# Reading a nanobody interface through its mutations

The target is a Cupin 2 conserved barrel domain-containing protein from Streptomyces.

Target sequence: MTTRIPTSVQGHDKSSAHAIAAPHADNGRRTLPCRKKAMEMPKVSRDTATQGGDYGAVVDRSEVFGDYTVDFLTFREDVDHRPLLKGLPDDRCQGPHWGYVFRGELTFHYADHDEVYHEGDAFYAPAGHVPVHTEPGSEYLQISPSDELRRTSEVIMKNFTAQRPQG

Starting nanobody: QVQLVESGGGMVQPGGSLRLSCAASGFTFRYSFMSWVRRAPGKGPEWVSVIFSDSSITSYADSVEGRFTISRDNAKNTLYLQMNSLKPEDTALYYCARVYLTSGGTVEYWGQGTQVTVSS

A model of the two together, with the target as the first chain:
């Protein structure tokens, strides 16, 4: 149960440029003791994310920041999400995404057109899309409202597990 | 390498409860989709329940919704199924399964199963 914004801000770090500026990644400053005024900004990278999973064709590393989820996605194989989204309104994802493509490309299908996002693109994908092609080896970042992402994930999971007659 | 070992089955009267466990090894359990599947005598496999890697999402077949609860303990690499209000039609061999997505669809790896028998 976290308060809205857990804050380690404590000390009166007049040298916030100091405490935060450790330009390297090694920000081992303890979050807690008594620093004031310096605001600690939450951050995450693929290697530091605490949530997510390895689902075979797709690897997800993620973190929740407030009402939004950040996902780092790696695709080992192309996945057409059309079968996985059956059951959503119009069988399309209802949550918007903001993202950035680190490698490869991905194609989102809309009702009347496709959008292709390439390496180096920052993108906004409004509601009503279906990811229909992701080049194997692609990596991208996606930021989404957490509630809608959860709803979409629930449908995907049901479609994952729909009947597998196996001995 | 992947091993899934179910336990906790047995005989129980209608209305009773059982808790199934599945010990997992040979893969990174905390990152995996896990599910329960059952096979009743003379029938094909039926999906029962699924749980996300961090337990944030669970889903159930209509026939067990409200009576069964899936859970996991990622520190112990163990999956659970709490079965309450059991009915004779719940009699089946219950399997723990690890679920993967591939470009060709989903694939499941099952354990050996544990028998649940509900009868007077």
């Amino acid at each position: 149960m976290t308060t809205r914004i857990p804050t380690s801000v404590q000390g009166h770090d007049k040298s916030s440029a100091h405490a935060i500026a450790a330009p390297h990644a090694d920000n081992g400053r303890r979050t807690l003791p008594c620093r004031k005024k310096a605001m600690e900004m939450p951050k995450v990278s693929r290697d530091t994310a605490t949530q997510g999973g390895d689902y075979g064709a797709v690897v997800d590393r993620s973190e929740v920041f407030g009402d939004y989820t950040v996902d780092f996605l790696t695709f080992r194989e192309d996945v057409d999400h059309r079968p996985l989204l059956k059951g959503l309104p119009d069988d399309r994802c209802q949550g918007p995404h903001w993202g950035y493509v680190f490698r490869g490309e991905l194609t989102f299908h809309y009702a009347d057109h496709d959008e292709v996002y390439h390496e180096g693109d920052a993108f906004y994908a409004p509601a009503g899309h279906v990811p229909v092609h992701t080049e194997p080896g692609s990596e991208y970042l996606q930021i989404s409202p957490s509630d809608e992402l959860r709803r979409t994930s629930e449908v995907i999971m049901k479609n994952f597990t729909a009947q597998r007659p196996q001995g | 390498q992947v091993q899934l070992v179910e336990s906790g089955g047995g005989m129980v009267q209608p209305g009773g409860s059982l808790r199934l466990s599945c010990a997992a090894s040979g893969f990174t359990f905390r990152y995996s989709f896990m599910s329960w599947v059952r096979r009743a005598p003379g029938k094909g496999p039926e999906w029962v329940s699924v749980i996300f890697s961090d337990s944030s999402i669970t889903s159930y077949a209509d026939s067990v919704e409200g009576r069964f609860t899936i859970s996991r303990d990622n520190a112990k690499n163990t999956l659970y199924l709490q079965m309450n209000s059991l009915k004779p039609e719940d009699t089946a061999l219950y399997y723990c399964a690890r679920v993967y997505l591939t470009s060709g669809g989903t694939v499941e790896y099952w354990g050996q199963g544990t028998q649940v028998t509900v009868s007077s």

The site combines a target loop around Gly52 to Ala57, the nearby strand residue Arg61, and a helix carrying Met157, Phe160 and Thr161 that runs into the C-terminal tail. The nanobody's binding loops, CDR1, CDR2 and CDR3, each touch both loop and helix, while its framework reaches the tail. Numbering is sequential along each chain, with no antibody scheme applied.

Every structure and every effect on binding described here is computed, not measured.

## Y31W

Replacing Tyr31 in CDR1 with tryptophan is predicted to stabilize the complex. Tyrosine rests against the target's Gly53 and Arg61, with a backbone hydrogen bond to Asp54. Tryptophan keeps all of this and, as the pose shifts, also covers target Gln51 and Gly52. Glycines leave the backbone exposed, which probably suits a broad, flat ring. This variant becomes the running best.

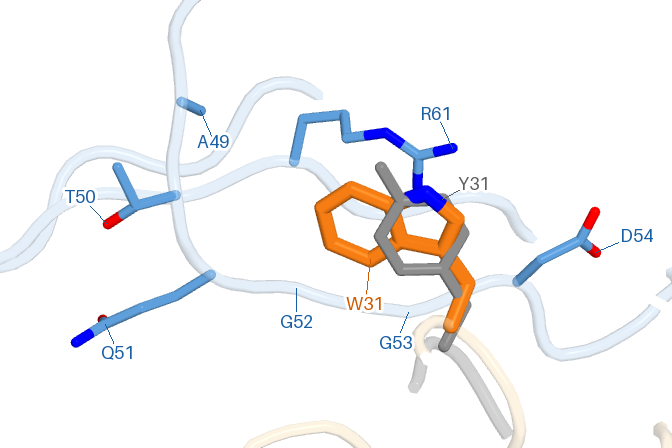
Y31W beside target Gln51, Gly52, Gly53 and Arg61, with the old side chain gray, the new one orange and target residues blue. Throughout, dashed lines are the polar contacts of just the one model drawn; the text follows the consensus of the predictions, so the two can differ.

## W31E

Glutamate at the same position is predicted to destabilize the complex severely. An acid might seem a natural partner for the target's Arg61, but no reliable binding pose emerges, so there are no new contacts to interpret. Losing the ring's packing is a plausible cause. Trp31 stays.

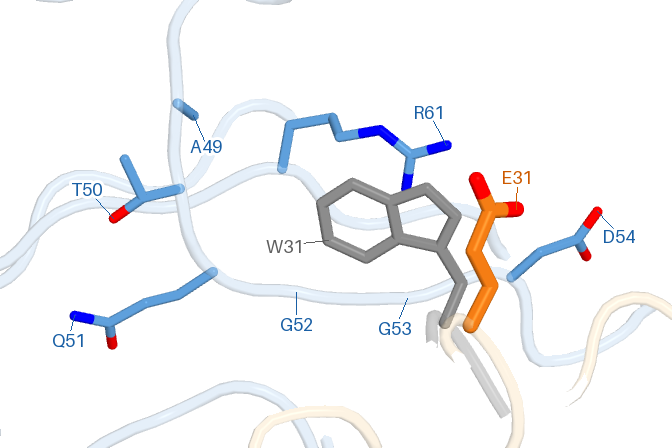
W31E with target residues Ala49 to Asp54 and Arg61.

## W31E + S53Y

When W31E comes with S53Y in CDR2, predicted stability is about level with the running best. In a shifted pose, Glu31 touches target Gly53, keeps the backbone bond to Asp54 and forms a salt bridge with Arg61. Tyr53 preserves serine's hydrogen bond to the target's Gly52 backbone and adds packing against Gly52 and Tyr55.

Since W31E alone fares so badly, Tyr53 appears to compensate, perhaps by putting a ring back against the loop. Neither mutation is kept.

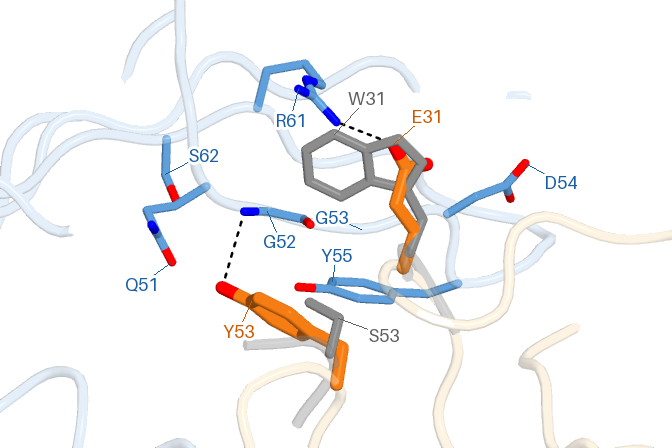
W31E + S53Y near target Gly52, Gly53, Asp54, Tyr55 and Arg61.

## R30N + T106M

Combining R30N in CDR1 with T106M in CDR3 is predicted to destabilize the complex greatly. Neither arginine nor asparagine at position 30 holds a steady contact here. Met106 retains threonine's contact with target Phe160 and adds Arg164, and the pose moves. These contacts do not explain the loss, and the pair is dropped.

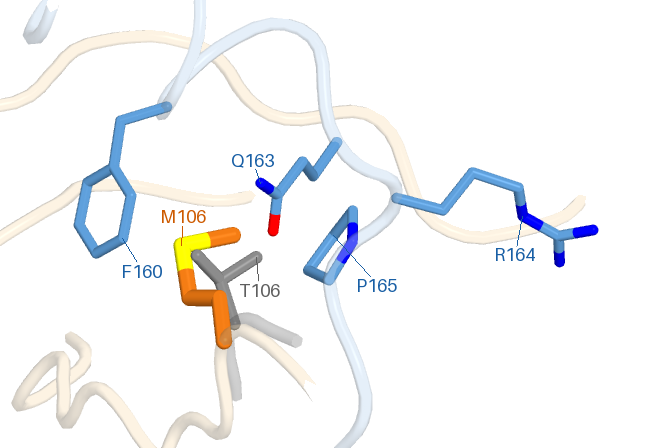
T106M with target Phe160, Gln163, Arg164 and Pro165.

## I57K + Y100F

This variant, with I57K in CDR2 and Y100F in CDR3, is predicted to destabilize the complex. Ile57 lies against Glu154 and Met157 of the target helix. In the altered pose, lysine forms a salt bridge with Glu154 but leaves Met157 and sits against the target's positive Arg150, where repulsion may outweigh the gain. Phe100 touches target Gly56 as tyrosine does, though its share of the effect is unknown. The running best stands.

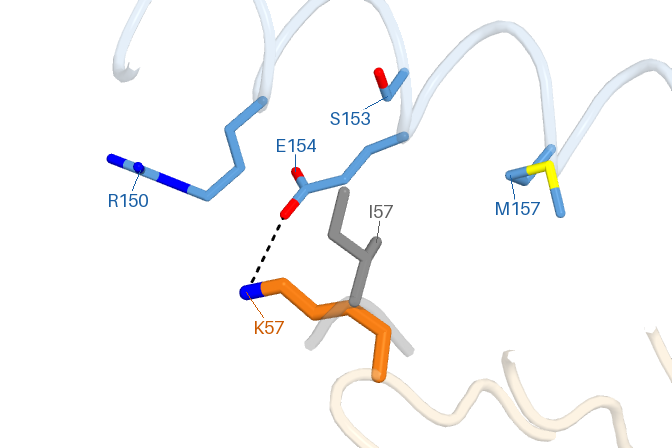
I57K among target Arg150, Ser153, Glu154 and Met157.

## S56D + Y100R

Together, S56D in CDR2 and Y100R in CDR3 are predicted to stabilize the complex. Where Ser56 offers a backbone hydrogen bond to target Arg150, aspartate forms a salt bridge. Arg100 keeps the contact with target Gly56 and pairs with Glu77. Matching charges probably helps, although neither mutation can be credited alone.

The pose also adjusts: binder Trp47 reaches target Pro165, and binder Ser59 hydrogen-bonds to target Met157 and Thr161. Meanwhile, binder Ile57 and Leu101 lose touch with target Glu154 and Ala57, respectively. Both mutations join Trp31 in the running best.

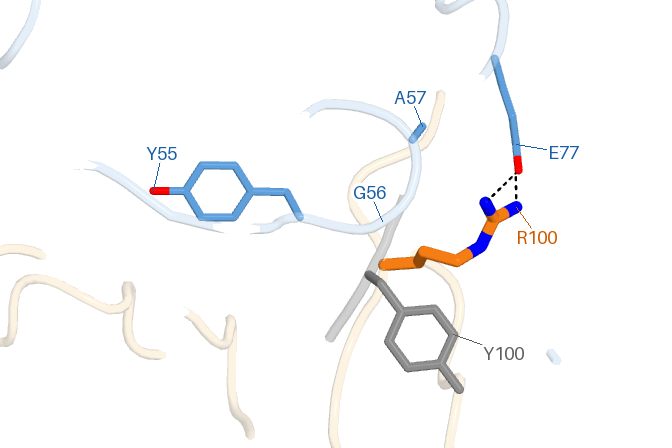
Y100R with target Tyr55, Gly56, Ala57 and Glu77.

## S59L

Leucine in place of CDR2's Ser59 is predicted to destabilize the complex. Serine's hydroxyl bonds to the target's Thr161 and the backbone of Met157. Leucine touches target Met157 and Met1 but cannot make those bonds.

Nearby, binder Tyr60 loses its backbone bond to Thr161, and binder Asp62 and Glu65 lose salt bridges to target Lys158. A new bond from binder Trp110 to target Gly167 apparently does not make up the difference. Ser59 is retained.

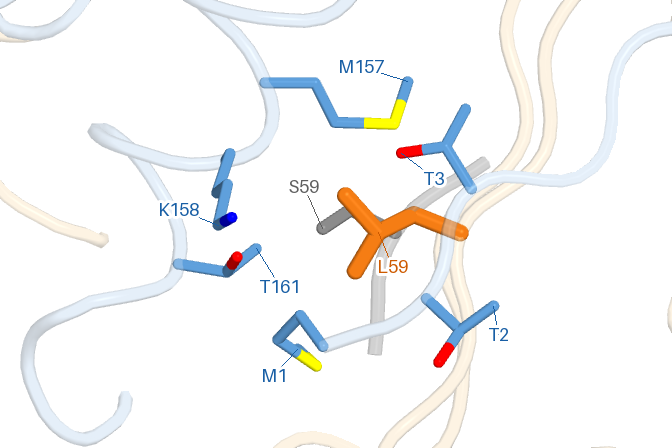
S59L near target Met1, Met157, Lys158 and Thr161.

## W31N + T102A

Pairing W31N in CDR1 with T102A in CDR3 is predicted to destabilize the complex sharply. Asn31 keeps the backbone bond to target Asp54 but none of tryptophan's packing. Position 102 is peripheral either way: threonine grazes target Leu84 and Phe160, and alanine skims Ala57, Glu77, Val79 and Leu84. Binder Ser103 gains a bond to the target's Asp80 backbone. The missing ring is the most visible loss, but T102A may contribute, and neither mutation is adopted.

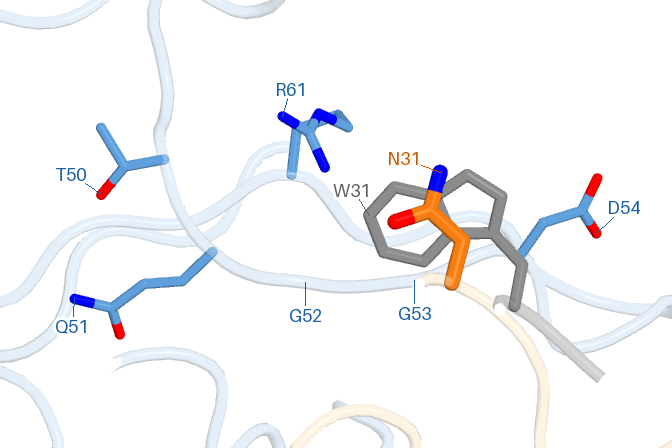
W31N beside target Thr50 to Asp54 and Arg61.

## F33M + F52M

Methionines replacing Phe33 in CDR1 and Phe52 in CDR2 are predicted to stabilize the complex. Their partners are unchanged: both positions meet target Tyr55 and Met157, and position 33 also meets Phe160. The contacts alone therefore do not explain the gain. Flexible hydrophobic chains may simply fit between loop and helix better than rigid rings do. The running best takes on both methionines.

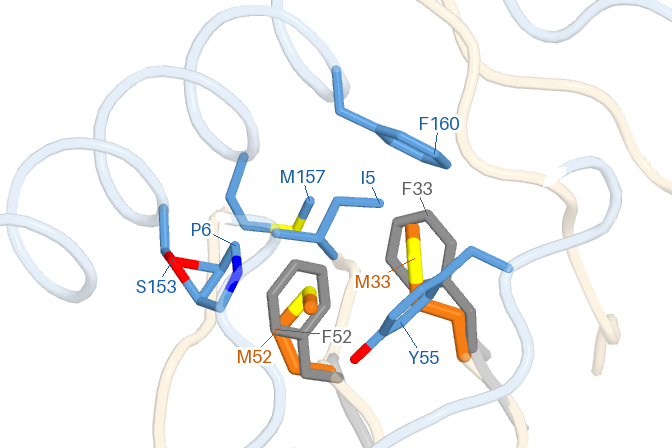
F33M + F52M with target Tyr55, Ser153, Met157 and Phe160.

## M52F + D56S

Returning CDR2 positions 52 and 56 to phenylalanine and serine is predicted to destabilize the complex by a wide margin. Phe52 keeps target Met157 but trades Tyr55 for Ser153, while Ser56 replaces the salt bridge to target Arg150 with a backbone hydrogen bond.

Binder Arg30 and Tyr60 also lose their bonds to target Thr50 and Thr161, although framework Val37 and Pro45 pick up target Pro165. Poorer packing and the lost charge pair could both matter. Met52 and Asp56 remain.

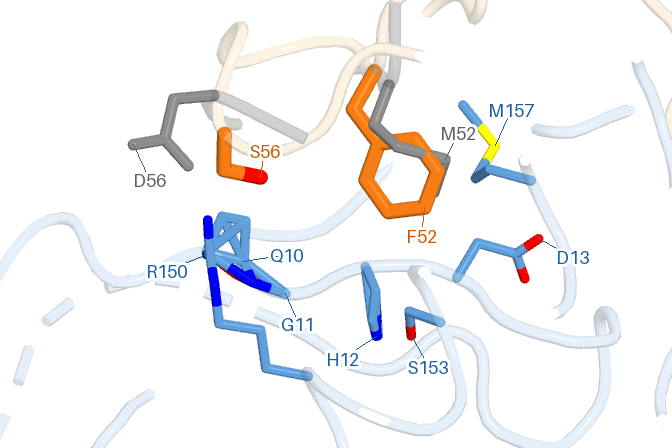
M52F + D56S near target Arg150, Ser153 and Met157.

## D56N + L101Q

Introducing amides through D56N in CDR2 and L101Q in CDR3 is predicted to destabilize the complex. Neutral Asn56 loses the salt bridge to target Arg150 and finds no lasting partner. Gln101 keeps leucine's backbone bond to target Tyr55 and its contact with Phe160, but gives up Ile156 and Met157, a greasy surface that likely prefers leucine.

Binder Arg30 and Ser103 lose contacts too, while binder Thr106 gains target Gln166. The variant is set aside.

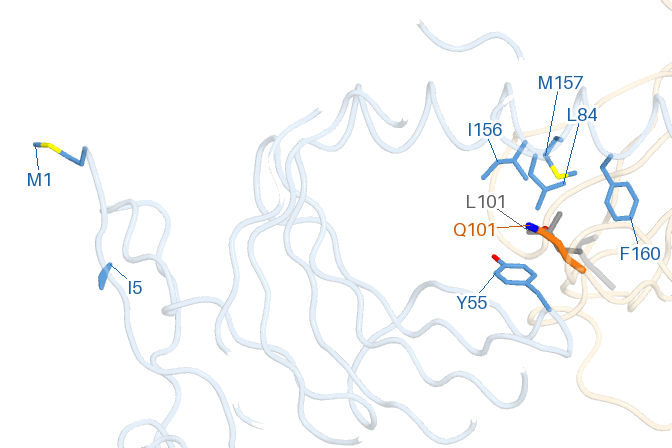
L101Q among target Tyr55, Ile156, Met157 and Phe160.

## W31N

On its own, W31N is predicted to destabilize the complex. The backbone bond to target Asp54 survives, but packing against Gln51, Gly52, Gly53 and Arg61 disappears. Binder Arg30 and Leu101 also shed contacts, and binder Ser103 swaps target Pro83 for Asp80.

This supports a role for the ring itself, and Trp31 is kept. The penalty is smaller than for W31N + T102A, but the running best has changed since then, so T102A need not be the reason.

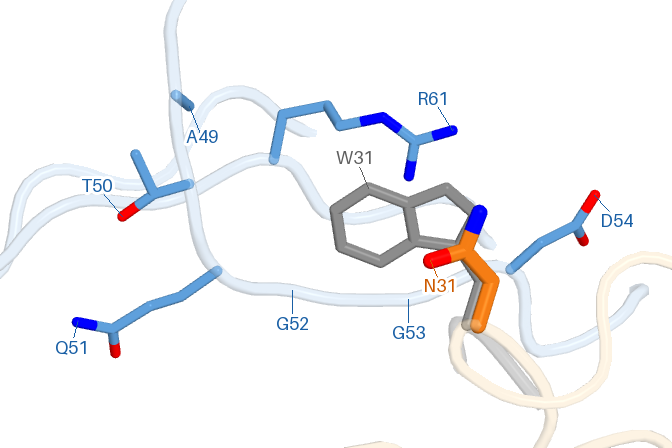
W31N with target Ala49 to Asp54 and Arg61.

## S103T

Threonine at CDR3 position 103 leaves the predicted stability essentially unchanged. Like serine, it leans on target Pro83. Its backbone bond to target Gln163 is lost, as is the bond from binder Trp47 to the target's Phe160 backbone, suggesting that neither is decisive here. The running best keeps Ser103.

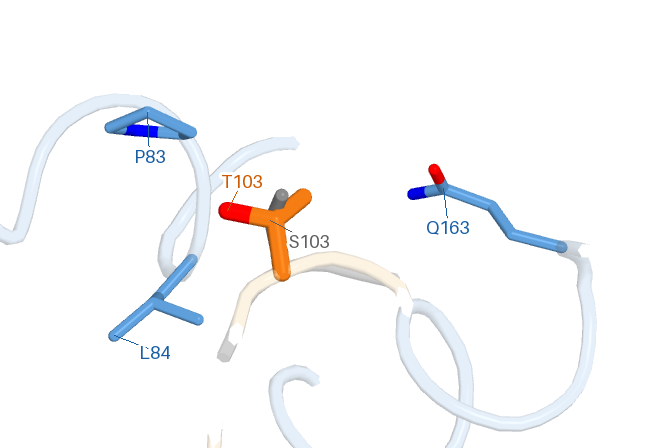
S103T beside target Pro83, Leu84 and Gln163.

## G105S + V107T

The CDR3 mutations G105S and V107T are predicted to destabilize the complex strongly. Gly105 and Val107 both bond backbone to backbone with Gln166 in the target's tail. Ser105 only brushes that residue, and Thr107 has no persistent contact. Binder Leu101 also loses target Ile156, and binder Ser103 loses target Pro83 and Gln163. The new side chains may favor a loop shape that no longer lines up with the tail. Neither is carried forward.

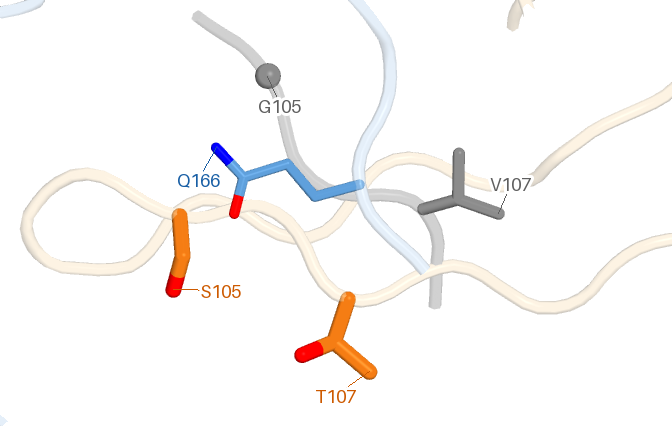
G105S + V107T near target Gln166, with the old binder laid onto the new pose.

## W31R + M52F

A variant carrying W31R in CDR1 and M52F in CDR2 is predicted to destabilize the complex. Arg31 holds on to target Gly53, Asp54 and Arg61, but loses Gln51 and Gly52 and brings its positive charge close to Arg61's. Phe52 touches target Met157 without reaching Tyr55, and binder Arg30 and Leu101 lose target Thr50 and Ile156. Repulsion and thinner coverage of the loop are both plausible causes. The running best is unchanged.

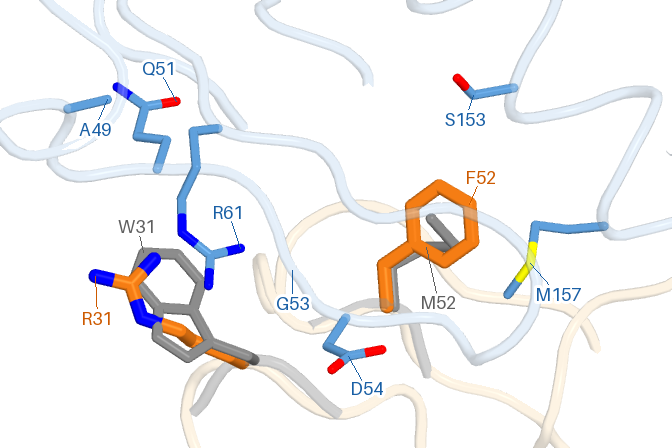
W31R + M52F with target Gln51, Gly53, Asp54, Arg61 and Met157.

## G105L

Changing CDR3's Gly105 to leucine is predicted to destabilize the complex. The backbone bond to target Gln166 gives way to side-chain packing against Phe160. Binder Trp47, Val50 and Val99 all lose their own contact with that ring, while binder Pro45 gains target Pro165. Leucine seems to displace existing packing, so glycine stays.

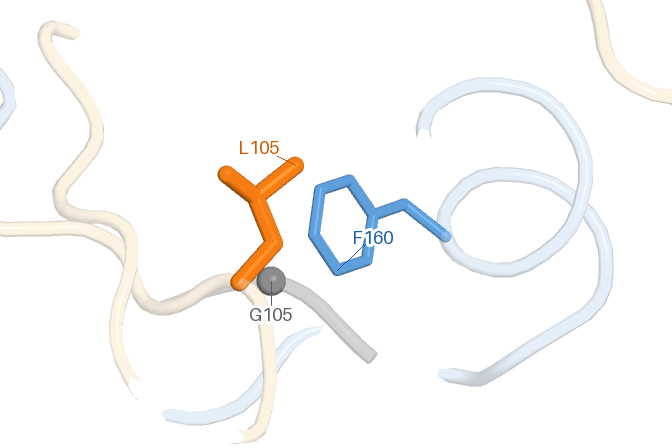
G105L beside target Phe160.

## Y31W + F33M + F52M + S56D + Y100R

The best design overall carries these mutations, which together are predicted to stabilize the complex greatly relative to the start.

Final nanobody: QVQLVESGGGMVQPGGSLRLSCAASGFTFRWSMMSWVRRAPGKGPEWVSVIMSDSDITSYADSVEGRFTISRDNAKNTLYLQMNSLKPEDTALYYCARVRLTSGGTVEYWGQGTQVTVSS

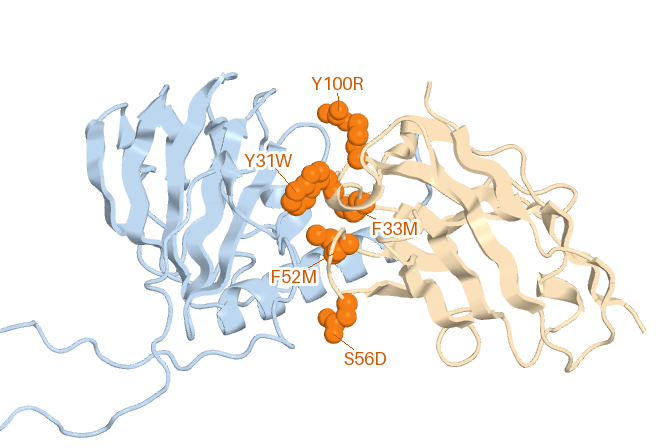
The whole final complex, with the target pale blue, the binder pale orange and side chains that differ from the start as orange spheres.

## What this target wants from a binder

Against the target's glycine-rich loop, the predictions favor a broad aromatic ring, best supplied by tryptophan at binder position 31. Glutamate there is tolerated only alongside binder Tyr53. Around target Tyr55, Met157 and Phe160, they favor hydrophobic side chains: the methionine pair at binder positions 33 and 52, and probably leucine at 101, supported by binder Trp47, Val50 and Val99.

The preferred polar residues match their partners. Binder Asp56 and Arg100, favored as a pair, face target Arg150 and Glu77, while the small hydroxyl of binder Ser59 bonds to the helix. In CDR3, Gly105 and Val107 hold the target's tail through their backbones, and position 103 accepts serine or threonine.

The predictions argue against stripping aromatic cover from the target loop, or placing a bulky leucine at binder position 59 or 105. Positive charges beside target Arg61 or Arg150 and polar replacements at binder positions 101, 105 and 107 also look unfavorable, though that evidence comes only from paired mutations.